An antibody Fv against a DUF1844 domain-containing protein

A phenylalanine stood at one end of the site, presenting its ring from a helix just ahead of a loop. It belonged to our target, a DUF1844 domain-containing protein from Actinomycetota, and the binder facing it was an antibody Fv. All the structures and binding outcomes here came from computation, and none was measured.

The target sequence was: MEGKTGEPSAEEMLEAVRSMKVADLLLSTAATLAQLGFAKLDESTRDLEQARLAIEGMKALLSSLEEAVPAEVLRDFHQVVANLQLSYAKAVE

The starting design was: VH: QVQLVQSGAEVKKPGSSVKVSCKASGYTFSYSVINWVRQAPGQGLEWMGRVILINGNTDYAEKFKKRVTITADKSTSTAYMELSSLRSEDTAVYYCARSLPVPDSKIYWGQGTLVTVSS VL: EIVLTQSPDFQSVTPKEKVTITCSANSAVYGFYWYQQKPDQSPKLWVHGATNLESGVPSRFSGSGSGTDFTLTINSLEAEDAATYYCHHTDLYSSTFGGGTKVEIK

Folding the sequences together gives this model.
């Protein structure tokens, strides 16, 4: 029996998942990878292997979004990738 | 060309509420972050809160958390900031500002909205 | 909670001299900006990503720093540079402004 006890039912949870846009999740993940990338490049918490992985992960996600989100959005995210790549290059010197 | 156009100046009485709008154009609204910032006369810039449009999450500065509500309407590309229980010290210019949910993105500002709270 | 501490609050500088403004965070920040604001005007984004000058910003300005310590420098002050400068941090987790630094021509 499906009841409303103040928590969403399994059916309501399934409908929430079904209404989610995959592109929004991928873009949110790319944003989190950017945050982690900067943290992994920071001198106090530096981990260059993880920074490289975050950068490559962002690039892959953004590549998969090519026709799924507006070009202006991708251009802005790619600028952040370029900033991360520059910081990475400086860190490995 | 990114543009943020805010609603006009308002004069309010203490104890009332104000709702300022921020209409965005020239970019895809639903993938951005809309921040609200105020500046009282002769004072510095003060971040109030934001809405992250990808997931709808809001985040408020502790000082305003109990009195501010930030919302957005994706169908009209408009964000709103509502400040309740107004006091005279809430007299300020209120700005909206667009960022992305990534560090180091460019930030674009609205023109500001003067809210005057006087009895 | 992230706190940005700007220094100095105010400086009066002879034309052509160097201006240095600092902003210190109580813990590392990623997503760091400088703004210029003139009297009776809205703030203008001046630097993004700590070091990247916005279009139209004169090359006499430079931003530097990362993590907890950031600097905005004007290597030869011009009359038009008299303004208040704010640092700003924003990322996925927090956003805040420094208290501002007012720069005047002596």
């Amino acid at each position: 029996m499906e009841g409303k006890t103040g928590e969403p039912s399994a059916e309501e949870m399934l409908e929430a998942v079904r209404s989610m846009k995959v592109a929004d999740l991928l873009l949110s993940t790319a944003a989190t990878l950017a945050q982690l990338g900067f943290a992994k490049l920071d001198e106090s918490t530096r981990d260059l292997e993880q920074a490289r992985l975050a950068i490559e992960g962002m690039k892959a996600l953004l590549s998969s979004l090519e026709e799924a989100v507006p070009a202006e959005v991708l251009r802005d995210f790619h600028q952040v990738v370029a900033n991360l790549q520059l910081s990475y290059a400086k860190a490995v010197e | 060309q990114v543009q943020l156009v805010q609603s006009g100046a308002e004069v309010k009485k203490p104890g009332s509420s104000v709702k300022v709008s921020c209409k965005a154009s020239g970019y895809t609204f639903s993938y951005s972050v809309i921040n609200w910032v105020r500046q009282a006369p002769g004072q510095g810039l003060e971040w109030m809160g934001r809405v992250i449009l990808i997931n709808g999450n809001t985040d408020y500065a502790e000082k305003f958390k109990k009195r501010v509500t930030i919302t957005a309407d994706k169908s009209t590309s408009t964000a709103y900031m509502e400040l309740s229980s107004l006091r005279s010290e809430d007299t300020a210019v209120y700005y909206c500002a667009r960022s992305l949910p990534v560090p180091d993105s460019k930030i674009y500002w609205g023109q500001g909205t003067l809210v005057t709270v006087s009895s | 909670e992230i706190v940005l501490t700007q220094s100095p609050d105010f400086q009066s500088v002879t034309p052509k001299e160097k201006v240095t403004i600092t902003c210190s965070a109580n813990s590392a920040v990623y997503g760091f900006y400088w703004y210029q604001q003139k009297p009776d005007q809205s703030p203008k984004l001046w630097v993004h990503g700590a070091t990247n000058l916005e279009s139209g910003v004169p090359s006499r300005f430079s931003g530097s720093g990362s993590g907890t310590d950031f600097t905005l420098t004007i290597n030869s002050l011009e009359a038009e540079d008299a303004a208040t400068y704010y640092c700003h941090h924003t990322d996925l987790y927090s956003s805040t402004f420094g208290g501002g630094t007012k720069v005047e021509i002596k």

H: and L: mark the binder's heavy and light chains, target residues have no prefix, and numbering is sequential along each chain.

That phenylalanine was F38. In the starting model, L:Y30 lay against it, and CDR-L3 gathered around nearby Q35. CDR-H3 crossed the middle of the site, over A31, D76, F77 and V80, while H:Y31 covered L27, V69, P70 and V73. Each variant was built on the working design, the best one up to that point.

We begin with H:Y31N and H:P103V, which together left the binder's predicted hold on the target far weaker. The tyrosine in CDR-H1 had covered a hydrophobic patch, and the proline in CDR-H3 had rested on F38. A small, polar asparagine seemed a poor cover for that patch, but the model found no reliable pose, and either edit could have been responsible.

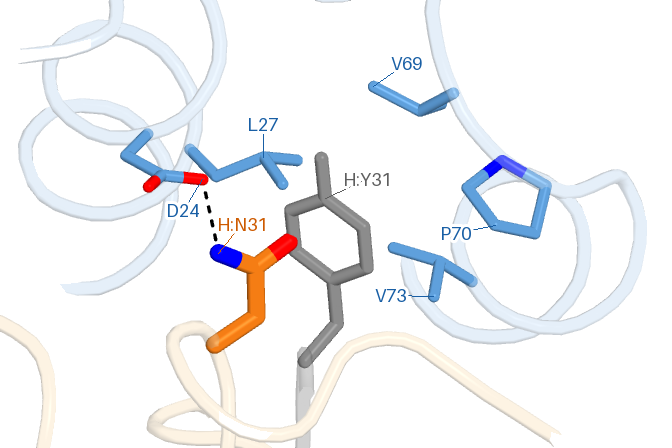
H:Y31N is shown with target D24, L27, V69, P70 and V73, with the old side chain gray, the new one orange and the target's residues blue. Here and below, any dashes link polar atoms that lie close in one sampled model; the text follows the consensus of the predictions, so the two can differ.

The binder bearing L:D91S underperformed the working design in the prediction. The aspartate, in CDR-L3, had packed against Q35 and hydrogen-bonded to it. Serine made no lasting contact, and L:Y93 lost Q35 as well. The shorter side chain probably could not reach the glutamine's amide.

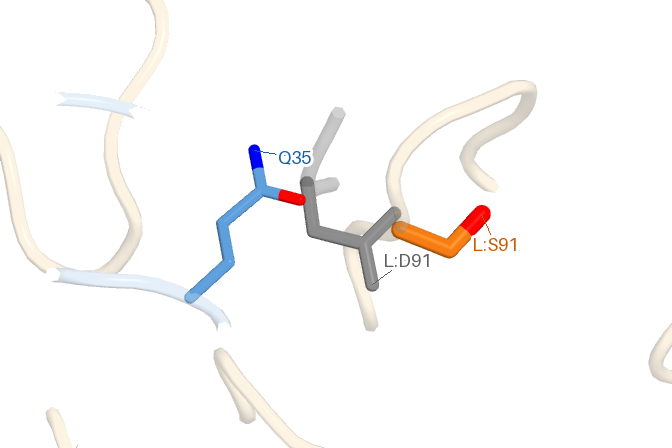
L:D91S is shown with target Q35.

The H:P103R variant lost a great deal of predicted affinity. Proline had set a compact ring against F38, whereas with arginine the binder could not be placed with confidence. A long, charged side chain may have fitted badly there, or the loop may have needed proline's backbone restraint.

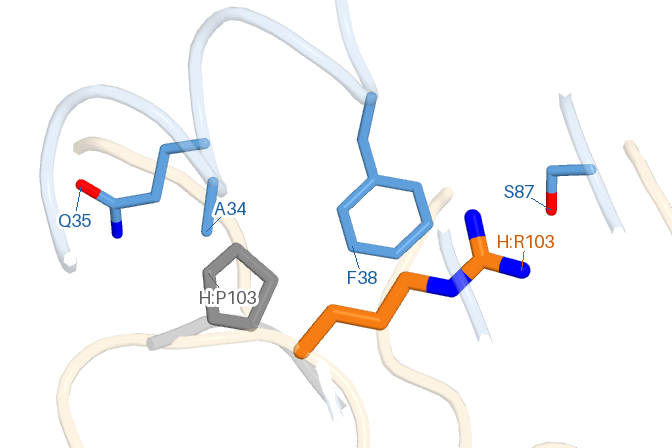
H:P103R is shown with target A34, Q35, F38 and S87.

Computed binding strength for the variant with H:Y31E and L:L92M seemed far lower than for the working design. The tyrosine's packing and the leucine's contact with Q35 gave way to an uncertain pose. Putting a carboxylate on a hydrophobic patch looked the harsher change, though the edits were not separated.

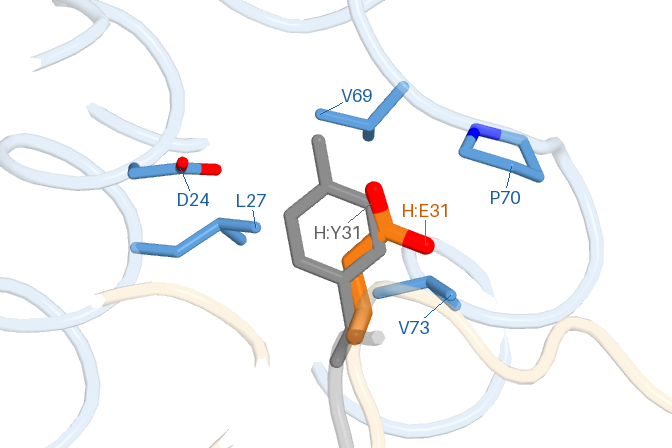
H:Y31E is shown with target D24, L27, V69, P70 and V73.

Scoring H:Y27R with H:L100I suggested much better binding, and this became the working design. In CDR-H3, leucine had packed on D76, and isoleucine reached F77 too. In CDR-H1, the tyrosine had made no steady contact and the arginine only grazed P70, while neighboring H:T28 shifted from P70 to V73. New hydrophobic contact with F77 was a plausible reason, as was arginine's charge near an acidic target, but neither edit could claim the gain alone.

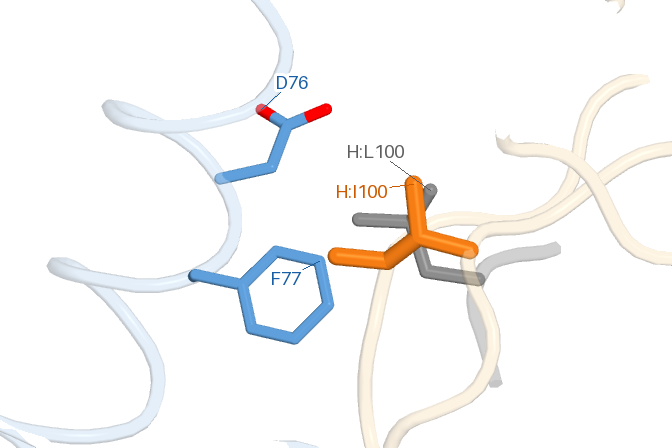
H:L100I is shown with target D76 and F77.

With H:I100V and H:D104E, the modelled hold on the target was about unchanged, and the working design stayed. Valine kept D76 and F77 and added V73, and the longer glutamate packed on F38, which aspartate had only brushed. Meanwhile H:P101 lost A31, so gains and losses may have cancelled.

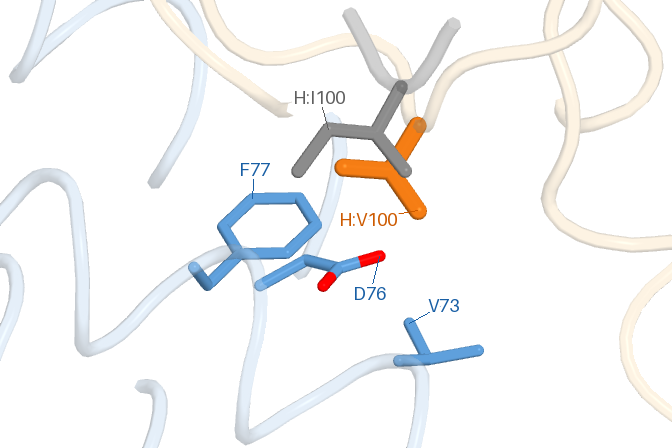
H:I100V is shown with target V73, D76 and F77.

The binder bearing H:V102I and H:P103A was predicted to underperform the working design. Isoleucine met the same A31, A34, F77 and V80 as valine, while alanine kept F38 but gave up proline's contact with Q35. H:T28 gained P70 and E72, but H:P101 came off A31 and F77, and H:I54 off L27. Extra bulk or a looser backbone could have unseated the loop.

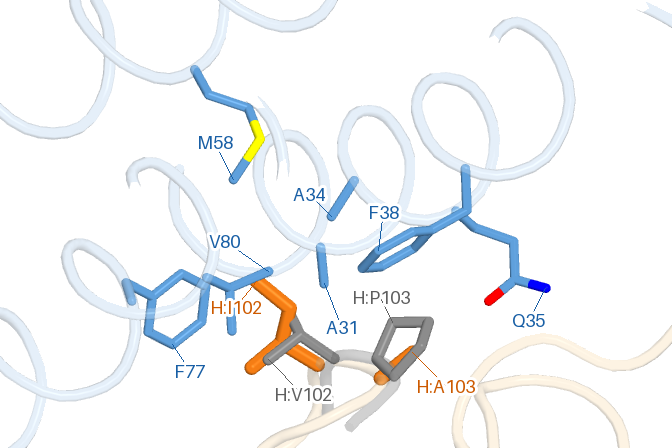
H:V102I and H:P103A are shown with target A31, A34, Q35, F38, F77 and V80.

The variant with L:A28L and L:L92P lost predicted affinity. In CDR-L1, alanine had skimmed D42, and leucine merely extended that light touch to S44 and T45. In CDR-L3, proline packed on Q35 where leucine had been reaching A31. The hydrogen bonds from L:Y30 to D42 and from L:D91 to Q35 disappeared, as did H:I54's contact with L27. Proline may have bent its loop unfavorably, though it was not tested alone.

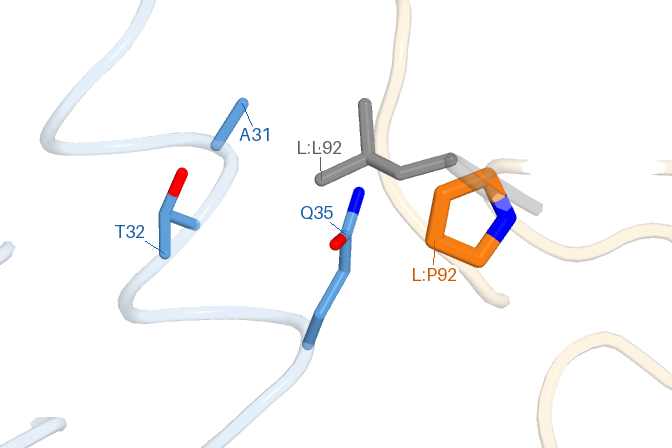
L:L92P is shown with target A31, T32 and Q35.

Modelled binding strength with H:P101K and H:D104K seemed far below that of the working design. The proline had packed on A31 and F77, and the aspartate had lain at the edge of F38. With the lysines, no dependable pose emerged. Both put positive charge beside nonpolar surface, which was probably costly.

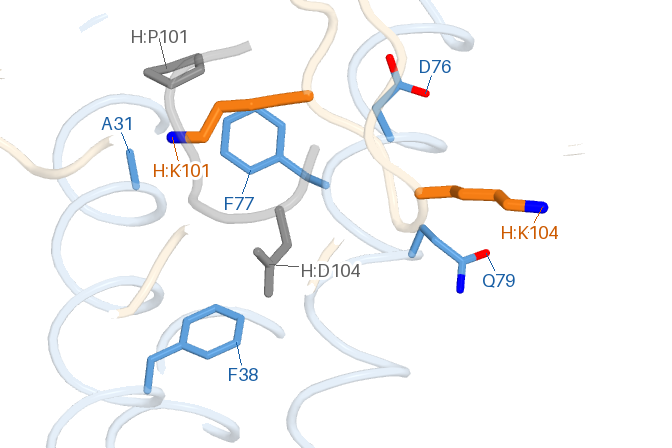
H:P101K and H:D104K are laid onto the earlier design's pose, with target A31, F38, D76, F77 and Q79.

Scoring H:Y31E with H:P103R suggested much poorer binding. The tyrosine's hydrophobic contacts and the proline's packing on Q35 and F38 were replaced by an unresolved pose. The arginine had already been damaging alone, so this said little about the glutamate.

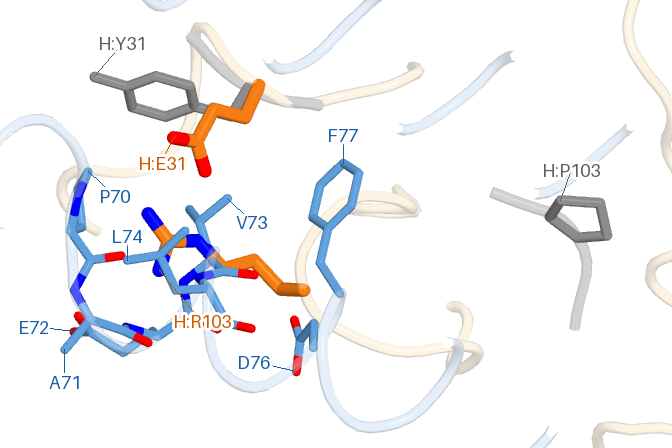
H:Y31E and H:P103R are laid onto the earlier design's pose, with target P70, E72, V73, D76 and F77.

In the H:P101I variant, the predicted hold on the target was stronger, and it became the working design. Isoleucine packed on A31 and F77, just as proline had. L:L92 gained T32 and Q35, while H:V102 lost A34. A larger hydrophobic side chain may have filled the space better, or a freer backbone may have let the loops settle. Unlike the lysine tried here, it kept the contact nonpolar.

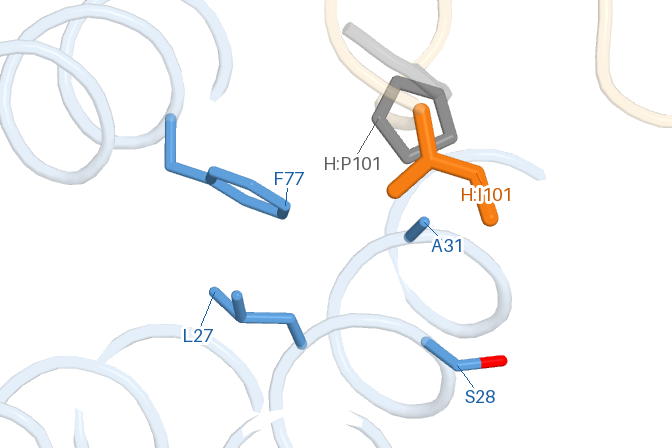
H:P101I is shown with target L27, S28, A31 and F77.

The binder bearing L:Y30R fell far short of the working design in the prediction. This CDR-L1 tyrosine had packed on F38, A39 and D42 and hydrogen-bonded to D42. Arginine kept F38 and formed a salt bridge with D42, but the broader packing went, and H:D104 lost F38. An ion pair apparently could not replace the flat ring.

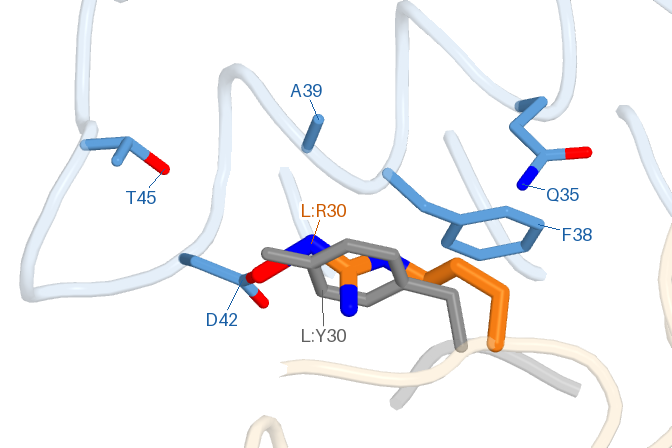
L:Y30R is shown with target Q35, F38, A39, D42 and T45.

The L:Y30F variant roughly kept its predicted affinity, and the working design retained tyrosine. Phenylalanine preserved the packing on F38, A39 and D42, losing only the hydrogen bond. Taken with the arginine result, this implied that the ring mattered much more than the hydroxyl.

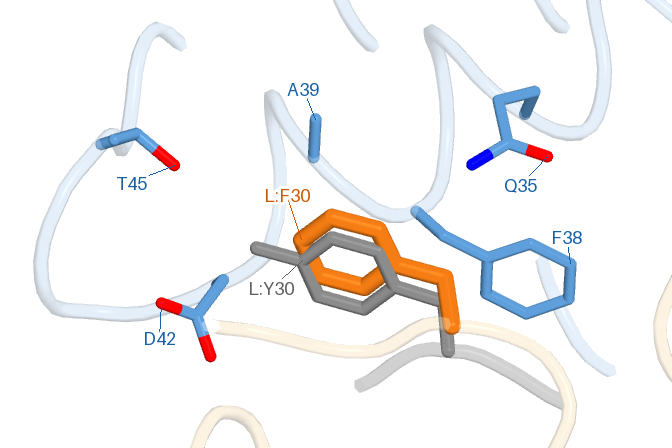
L:Y30F is shown with target Q35, F38, A39, D42 and T45.

Computed binding strength for the L:D91N variant seemed lower than for the working design. Aspartate had hydrogen-bonded to Q35, but asparagine, despite its similar size, hardly met it. L:Y93 lost Q35 too, and L:Y30 lost its bond to D42. Since serine had also fallen short, the carboxylate, a stronger hydrogen-bond acceptor, was probably what counted.

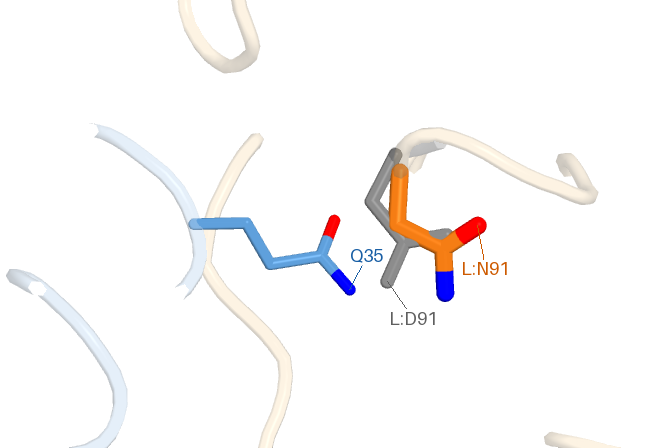
L:D91N is shown with target Q35.

Scoring H:Y31L with L:Y93R suggested far poorer binding. The heavy-chain tyrosine had spanned L27, V69, P70 and V73, and the light-chain one had packed on Q35. Without them, the model settled on no trustworthy pose. Leucine may have been too small for the patch despite being hydrophobic, but the arginine could also have caused the drop.

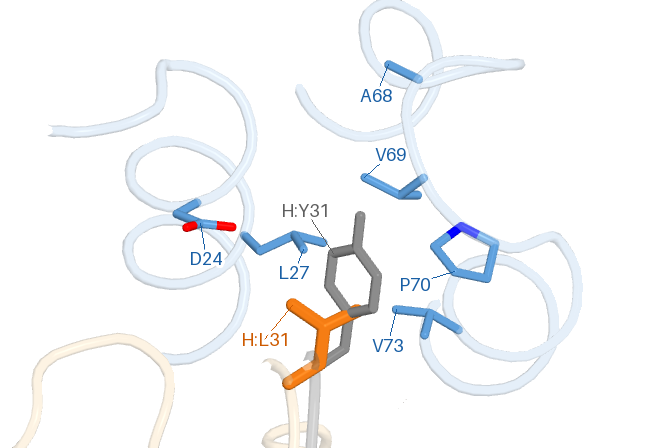
H:Y31L is shown with target D24, L27, A68, V69, P70 and V73.

In the H:T28G variant, the modelled hold on the target was weaker. Threonine had packed on E72 and V73, whereas glycine only brushed P70 and V73. H:R27 gained packing on P70, evidently too little to compensate. Losing the side chain probably cost both contact and some stiffness in CDR-H1.

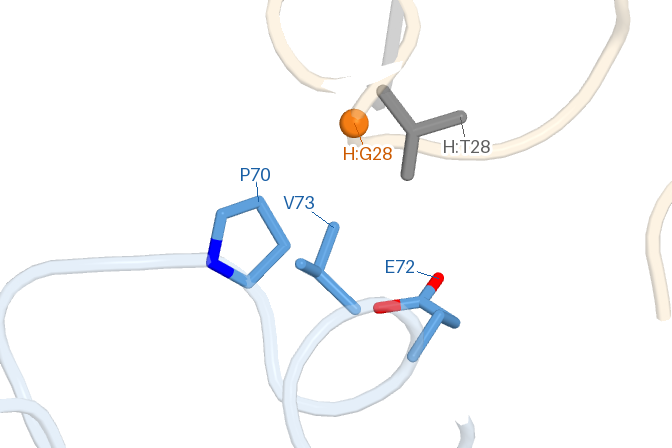
H:T28G is shown with target P70, E72 and V73.

The binder bearing H:P103Y was predicted to perform far below the working design. Proline had been sitting lightly among A31, A34, Q35, F38 and V80. Tyrosine packed only on Q35, while L:Y30 lost its bond to D42 and L:L92 lost A31. Every variant replacing this proline had fared worse, even with small alanine, which suggested that it shaped the loop as well as fitting a confined space.

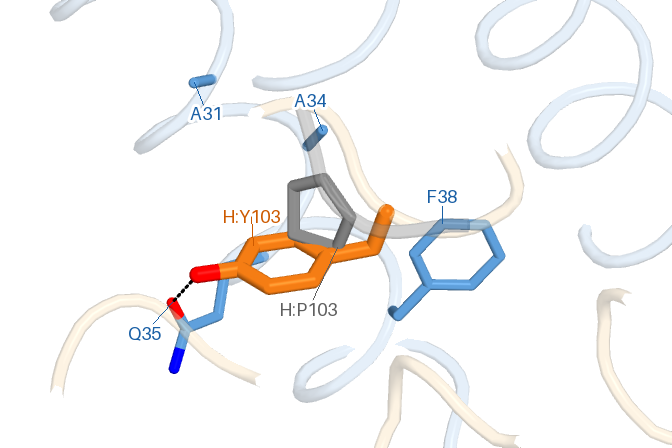
H:P103Y is shown with target A31, A34, Q35 and F38.

The variant with H:I100F and L:Y93P kept about the same predicted affinity and was not carried forward. Phenylalanine retained D76 but traded F77 for E72 and V73. H:S105 and the backbone of H:K106 gained hydrogen bonds to D76, and H:P103 packed on A34. Against that, the new proline left Q35, L:D91 lost Q35 too, and H:D104 lost F38. New heavy-chain contacts may have offset the light chain's losses.

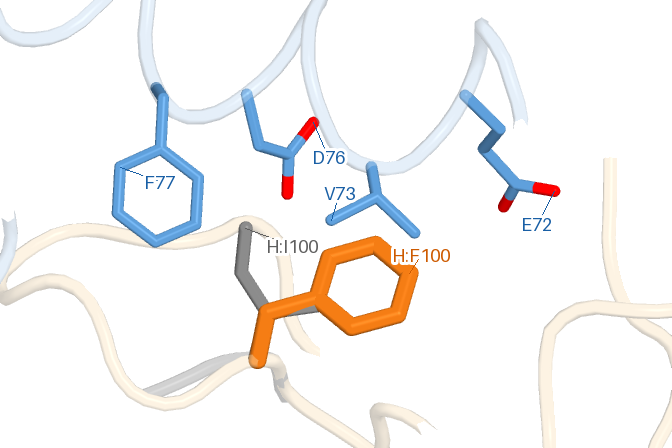
H:I100F is shown with target E72, V73, D76 and F77.

The best design overall carried H:Y27R, H:L100I and H:P101I. It was predicted to bind far better than the start, with a confidently modelled interface.

Its sequence was: VH: QVQLVQSGAEVKKPGSSVKVSCKASGRTFSYSVINWVRQAPGQGLEWMGRVILINGNTDYAEKFKKRVTITADKSTSTAYMELSSLRSEDTAVYYCARSIIVPDSKIYWGQGTLVTVSS VL: EIVLTQSPDFQSVTPKEKVTITCSANSAVYGFYWYQQKPDQSPKLWVHGATNLESGVPSRFSGSGSGTDFTLTINSLEAEDAATYYCHHTDLYSSTFGGGTKVEIK

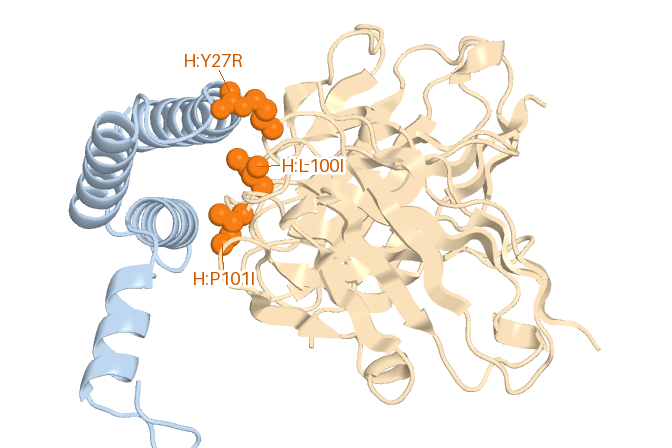
The whole final complex is shown with the target pale blue, the binder pale orange and the side chains that differ from the start as orange spheres.

So what did this target want? In the middle of the site, the predictions favored hydrophobic side chains over A31, F77 and V80, supplied by H:I100, H:I101 and H:V102. Position H:100 appeared flexible, accepting valine or phenylalanine alongside other edits, while proline remained the choice at H:103.

At the F38 end, the predictions favored an aromatic ring at L:30, with or without a hydroxyl. Beside it, they preferred aspartate at L:91 for Q35, supported by packing from L:L92 and L:Y93. At the other end, they favored threonine over glycine at H:28, against E72 and V73, and keeping H:Y31 over L27, V69, P70 and V73, although that tyrosine was never changed alone.

The predictions argued against putting positive charge on the nonpolar middle of the site, replacing H:P103, removing the carboxylate at L:91, and trading the ring at L:30 for a salt bridge.